Side-chain preferences of a nanobody designed against an mRNA interferase

The target is an mRNA interferase from Campylobacterota.

Target sequence: MSINQGEIWLVNFDPSVGSEIQKARPAVVINDDVLGRFGLRIIVPITKYKEYYKDYPWIIKIENNAQNGLSKLSGIECFQVKSFSQDRFIKKLGTLPQNTIFKIHSTVLKTFNPAYEIMM

Starting nanobody, numbered sequentially along the chain: ELQLVESGGGLVQAGGSLTVSCAASGRTSGIYAMGWSRQAPGKERELVANIGKNGTKEYADTVKGRFTISRDNAKNTLYLQMNSLKPEDTAMYYCAAVLGEDGYDTFLYWGQGTQVTVSG

Predicted starting complex, target first:
Amino acid sequence: MSINQGEIWLVNFDPSVGSEIQKARPAVVINDDVLGRFGLRIIVPITKYKEYYKDYPWIIKIENNAQNGLSKLSGIECFQVKSFSQDRFIKKLGTLPQNTIFKIHSTVLKTFNPAYEIMM
Amino acid sequence: ELQLVESGGGLVQAGGSLTVSCAASGRTSGIYAMGWSRQAPGKERELVANIGKNGTKEYADTVKGRFTISRDNAKNTLYLQMNSLKPEDTAMYYCAAVLGEDGYDTFLYWGQGTQVTVSG
């Protein structure tokens, strides 16, 4: 199944073995699509928005709508970057616009506090 | 607790058709999404198809045009119609269900699987 940058998926965050109950959460795919050919995806999780999140610069507030498929006002947790196997991906919920993806990438980069110059 | 029981697997010749079923029982009122995954010998489990609460369907590229997922909400039964079967479709087919009303704090349940073997 194709899993592309900017898509929001319901993802298995609990890789317990067997037929045990496993916890799943929404997440947005942020890696370059070409790199996904190795069977992994880089994601950031999405949670229900809480008022105190306004004080956390690594959380992006996002309103739910038909395009993104979220059911409630949400926070994109850009500090909790994860690299997951594609077999953890359960169901596509929707997509985010490109400008939001750029904001996610920038926010993730800021959590590294880079002290280097980008050579052109 | 939510229980999932697959049935309908068996041996079929290449080019043939088969329908597998998954009966859901117990706590079925909170099902957010259901789907089928498969695992061939020596391979990782892969997503085959899923269907959301709103009826949205998604398919793996390897089965698009050949497989159809559907759900009978009155019977709490999930179906996978498999047409134009190929030997590479040989796998244990697992039913999965996601329980969680709003999609954020969900639990993934698995069935025990039903074997599909495609000869020729």

All structures here are predicted, and every statement about binding comes from a computed assessment of their interfaces, not from measurement.

The first variant combines three binder mutations, Asn50 to Gly, Glu58 to Asp and Thr106 to Ala, and is predicted to be tolerated, ranking about level with the start. Gly50 gives up hydrogen bonds to the target's Ile90 backbone and Lys91, while Asp58 exchanges contacts with target Met1 and Lys92 for a salt bridge to Lys91. Ala106 keeps the backbone hydrogen bond to target Ala24. The salt bridge may offset the losses, but the starting design remains the best so far.

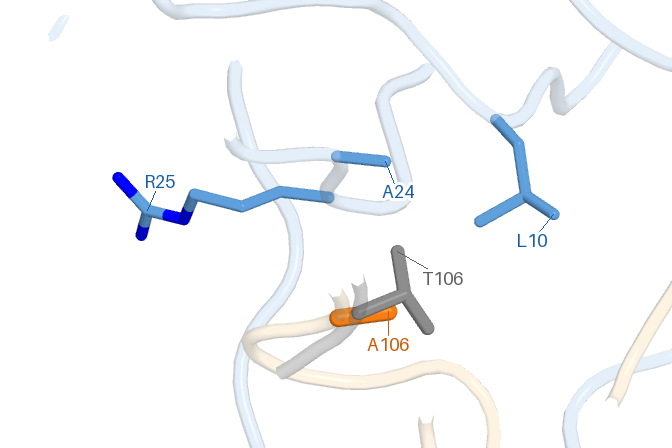
Thr106 to Ala, with the old side chain in gray, the new one in orange and target Leu10, Ala24 and Arg25 in blue. The close-ups each come from a single predicted structure, whose polar contacts are dashed; only those that persist from model to model count as bonds in the text.

Mutating Phe107 to His in CDR3 lowers the predicted affinity. Phenylalanine rests against target Ile21 and Lys23, a contact that the more polar histidine may make less well. The variant cannot be placed reliably on the target, so its own contacts are unknown.

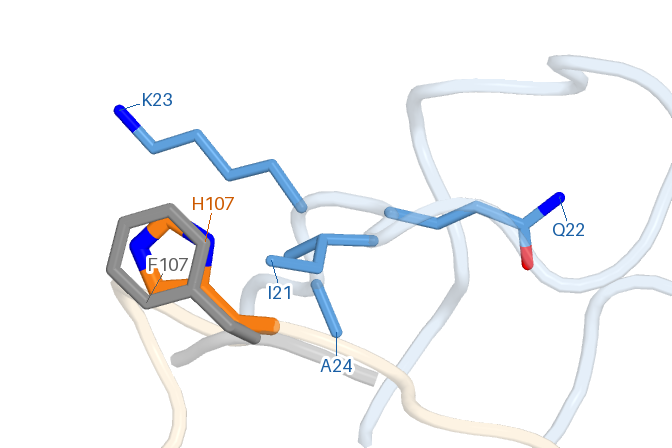
Phe107 to His, overlaid on the earlier design's pose, with target Ile21, Gln22, Lys23 and Ala24.

On its own, Asn50 to Gly in CDR2 ranks worse than the start. No dependable binding mode emerges, but glycine has no side chain to replace the hydrogen bonds to target Ile90 and Lys91, which probably accounts for the decline.

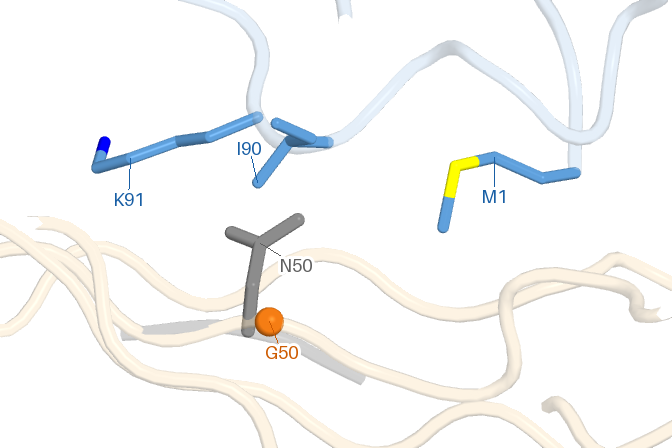
Asn50 to Gly beside target Met1, Ile90 and Lys91.

Thr106 to Val is predicted to be damaging. Threonine bonds to the backbone of target Ala24 through both its main chain and its side chain. Valine keeps the branched shape without the hydroxyl and may gain nothing in return, although its placement is too uncertain to tell.

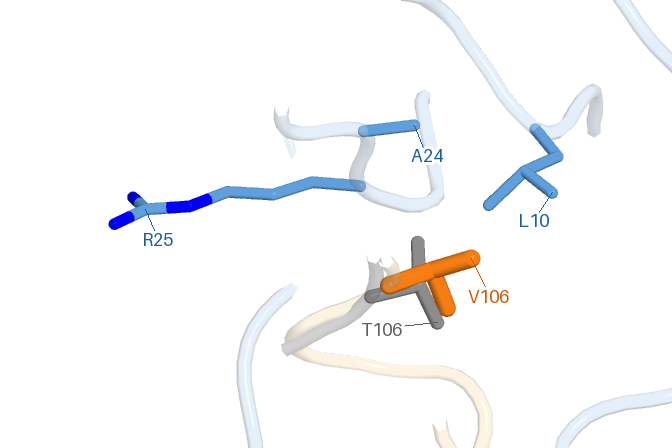
Thr106 to Val with target Leu10, Ala24 and Arg25.

With Glu58 to Ile, the nanobody is expected to be a weaker binder. Glutamate lies against target Met1 and hydrogen-bonds to the Lys92 backbone. The new geometry is uncertain, but a hydrocarbon side chain could not supply that bond.

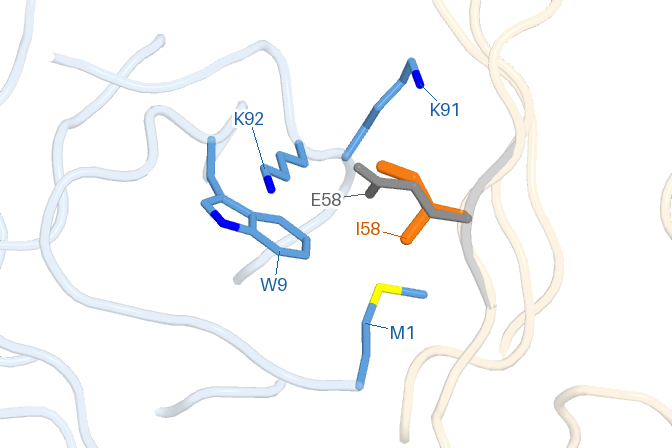
Glu58 to Ile, overlaid on the earlier design's pose, with target Met1, Trp9, Lys91 and Lys92.

A polar substitution at the same site, Glu58 to Asn, also ranks worse. It yields no trustworthy complex, though the result suggests that polarity alone does not replace the reach or charge of glutamate in this background.

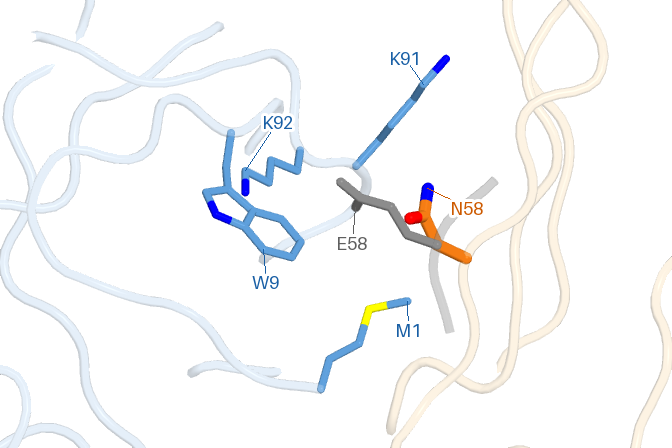
Glu58 to Asn near target Met1, Trp9, Lys91 and Lys92.

For Tyr104 to Phe in CDR3, predicted affinity is lower. The tyrosine sits among target Pro26, Thr47, Lys48, Leu70 and Lys72, and hydrogen-bonds to Ser74 and the Lys72 backbone. The variant's contacts are unresolved, but since only the hydroxyl is removed, that group probably helps to anchor the ring.

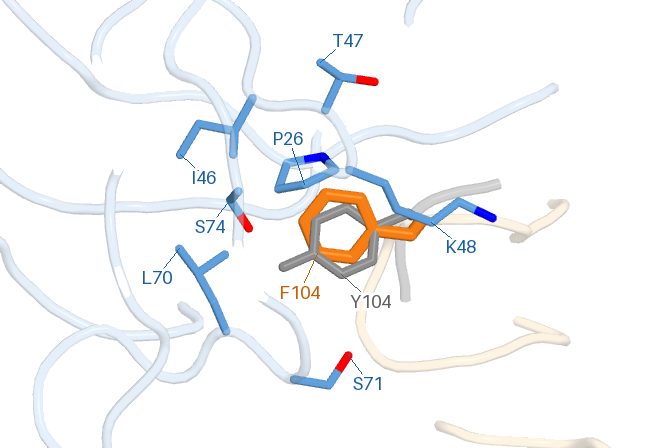
Tyr104 to Phe among target Pro26, Thr47, Lys48, Leu70 and Ser74.

Thr106 to Met is predicted to be advantageous and gives the best design so far. Methionine loses the hydroxyl's bond but keeps the main-chain bond to target Ala24, and it reaches target Leu10. A long, flexible side chain may thus cover a hydrophobic patch beyond the reach of valine. Elsewhere, binder Asp105 gains a salt bridge to target Arg25, while binder Ala33 and Ala60 lose their contacts.

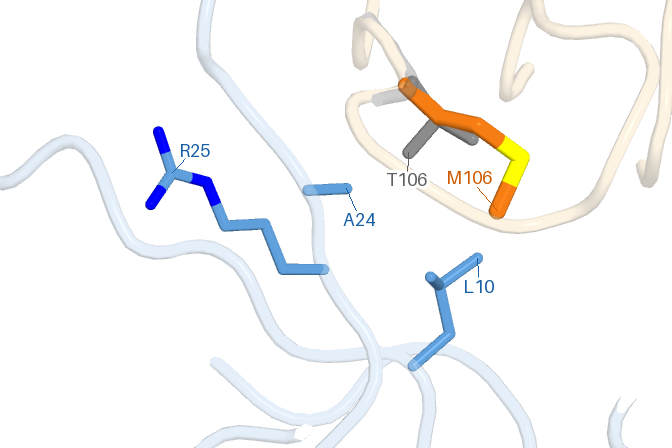
Thr106 to Met with target Leu10, Ala24 and Arg25.

In this new background, Tyr32 to Phe, Asp102 to Asn and Tyr104 to Leu together rank far worse. Beforehand, Tyr32 touches target Leu93, Asp102 forms a salt bridge with target Lys48, and Tyr104 hydrogen-bonds to target Lys72 and Ser74. Losing both the charge and the tyrosine in CDR3 plausibly unseats the loop, but the variant has no reliable pose and no single mutation can be blamed.

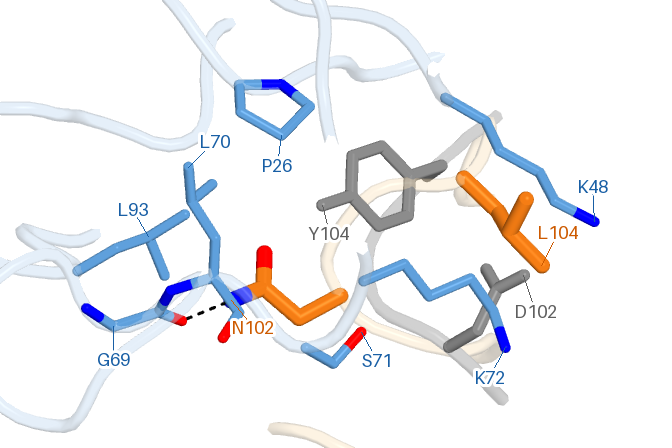
Tyr104 to Leu and Asp102 to Asn with target Pro26, Lys48, Ser71 and Lys72.

Changing Thr56 to Asp in CDR2 raises the predicted affinity, and the mutation is carried forward. Threonine only grazes target Lys91, whereas aspartate forms a salt bridge with it, the likely source of the gain. Binder Asp105 also acquires a backbone hydrogen bond to target Ala24, although binder Tyr32, Phe107 and Leu108 give up some contact.

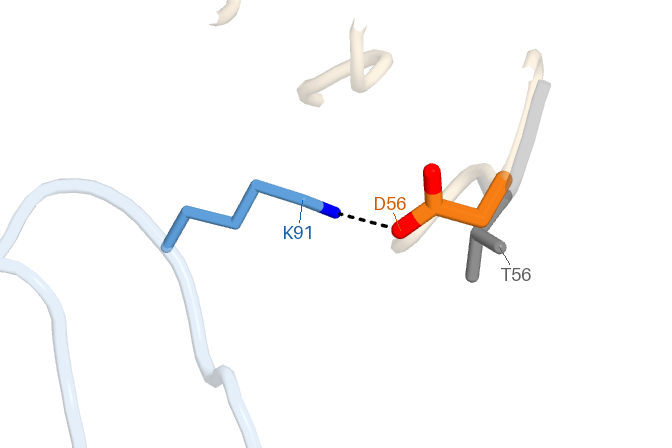
Thr56 to Asp beside target Lys91.

Asn50 to Gly, now made alongside Asp56 and Met106, is predicted to be severely damaging. The hydrogen bonds to target Ile90 and Lys91 disappear, as do the contacts of binder Glu58 with target Met1 and binder Asp105 with target Ala24. The salt bridge from Asp56 apparently cannot stand in for the asparagine.

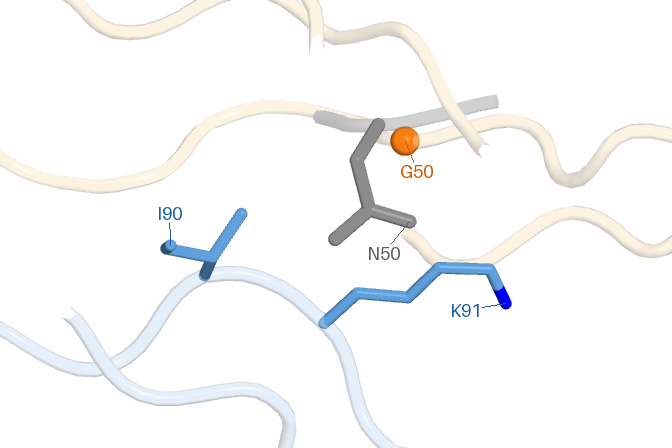
Asn50 to Gly with target Ile90 and Lys91.

The variant carrying Glu58 to Asn, Met106 to Ala and Phe107 to Asp ranks better and becomes the best design so far. Asn58 stays against target Met1 and hydrogen-bonds to Lys91 instead of the Lys92 backbone. Ala106 holds target Ala24 but loses Leu10, and binder Tyr104 loses its bond to the target Lys72 backbone. Asp107 turns a packing contact with target Lys23 into a salt bridge, despite the nearby negative charge of target Asp14. The new polar contacts may outweigh the losses, but the gain belongs to the combination, particularly as Asn58 alone ranks worse in the starting design.

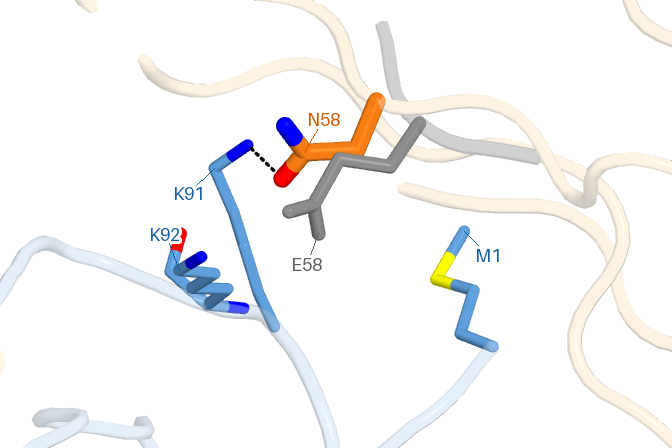
Glu58 to Asn with target Met1, Lys91 and Lys92.

Val98 to Ser in CDR3 is expected to give a much weaker binder. Valine lies against target Leu10 and Ile90, a nonpolar surface that a small hydroxyl-bearing side chain presumably covers poorly. The serine variant settles into no convincing arrangement.

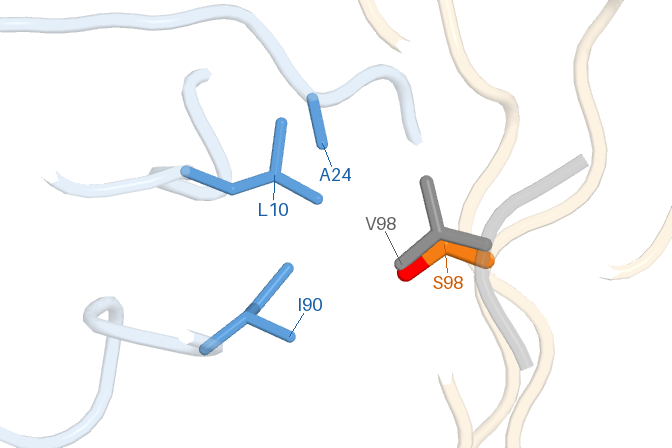
Val98 to Ser near target Leu10, Ala24 and Ile90.

Together, Asn50 to Gly, Asn58 to Asp and Tyr104 to Phe lower the predicted affinity sharply. Gly50 loses its hold on target Ile90 and Lys91, and Phe104 retains most of the ring packing but loses target Lys72 and the hydrogen bond to Ser74. Asp58 gains a salt bridge to target Lys91 and a bond to the Lys92 backbone, which seem insufficient to offset two mutations that each rank worse alone.

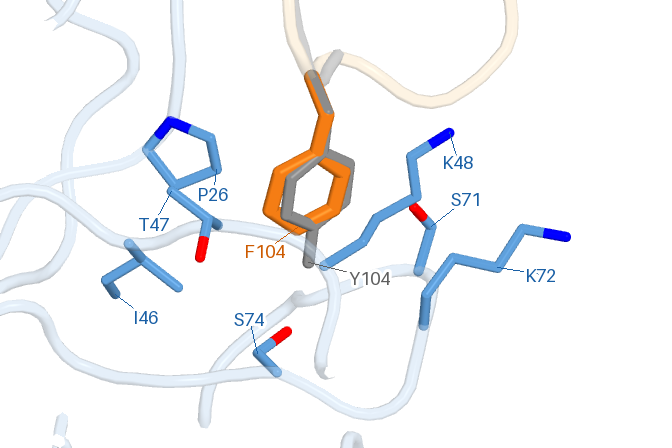
Tyr104 to Phe among target Pro26, Ile46, Thr47, Lys48, Lys72 and Ser74.

A variant with Tyr32 to Thr, Asn50 to Asp and Gly52 to Trp ranks far below the best design so far. In that design, Tyr32 covers target Leu10 and Leu93, Asn50 bonds to target Ile90 and Lys91, and Gly52 just brushes the same lysine. Lost packing, a lost hydrogen-bond donor and crowding by tryptophan could each contribute, but the mutations come together and the resulting structure is uncertain.

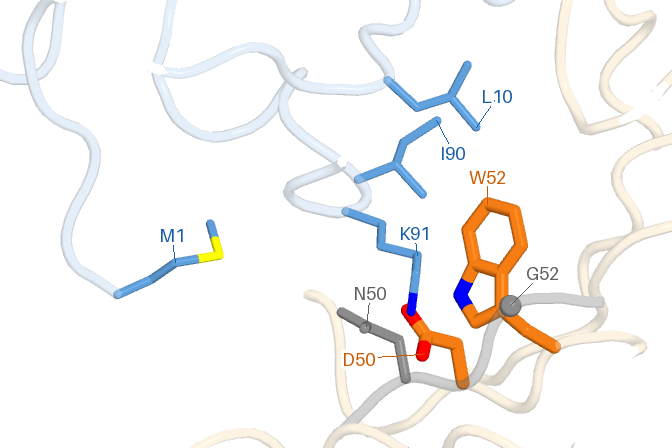
Asn50 to Asp and Gly52 to Trp with target Met1, Leu10, Ile90 and Lys91.

Asp56 to Asn is predicted to be damaging. The backbone hydrogen bond to target Lys91 survives, but the salt bridge does not. Because the two side chains are nearly the same size, the comparison points to charge as the useful property here.

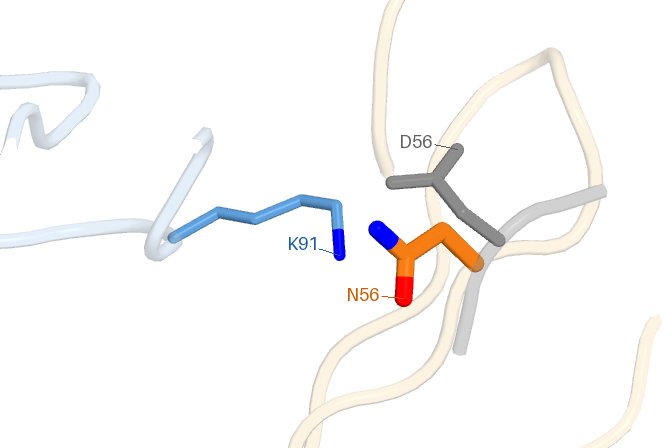
Asp56 to Asn beside target Lys91.

With Ala106 to Met, the nanobody is expected to be a stronger binder, and the mutation is kept. Methionine preserves the contacts with target Ala24 and again reaches Leu10, supporting the inference that this hydrophobic contact is favorable. Binder Tyr104 recovers its bond to the target Lys72 backbone, while binder Val98 no longer touches target Leu10.

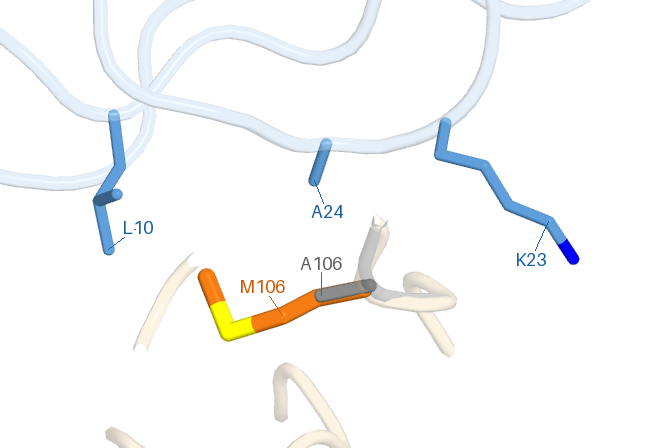
Ala106 to Met with target Leu10, Lys23 and Ala24.

This variant is the best overall, carrying Thr56 to Asp, Glu58 to Asn, Thr106 to Met and Phe107 to Asp. It ranks far better than the start, and its interface is predicted with confidence.

Final sequence: ELQLVESGGGLVQAGGSLTVSCAASGRTSGIYAMGWSRQAPGKERELVANIGKNGDKNYADTVKGRFTISRDNAKNTLYLQMNSLKPEDTAMYYCAAVLGEDGYDMDLYWGQGTQVTVSG

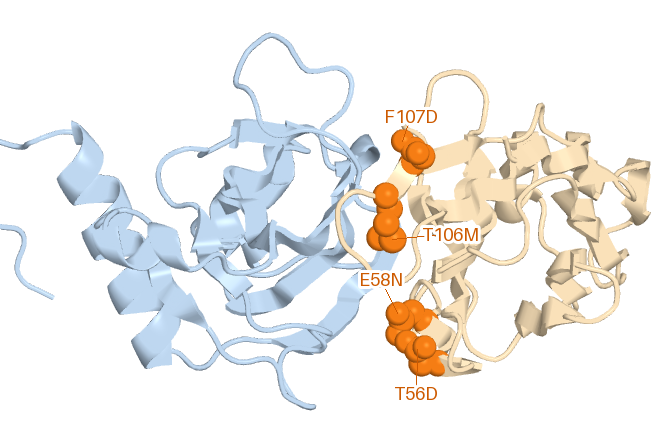
The whole final complex, with the target in pale blue, the binder in pale orange and the side chains that differ from the start as orange spheres.

Against this target, the predictions favor a CDR2 that surrounds target Lys91 with polar partners, chiefly asparagine at binder position 50 and a negative charge at 56. In CDR3, they favor Tyr104 with its hydroxyl, nonpolar Val98 against target Ile90, and a long hydrophobic side chain at 106 that reaches target Leu10 while its backbone pairs with Ala24. Binder Asp102, Asp105 and Asp107 meet target Lys48, Arg25 and Lys23, respectively, although no variant isolates their contributions, and Asn58 is supported only in combination.

The predictions generally disfavor removing the side chain at binder position 50, and they count against neutralizing Asp56, taking the hydroxyl from Tyr104, or placing isoleucine at 58, serine at 98, valine at 106 or histidine at 107. The preferred binder covers the target's Leu10 and Ile90 with nonpolar groups, keeps its hydrogen bonds to the target backbone, and offers acidic side chains to the surrounding basic residues.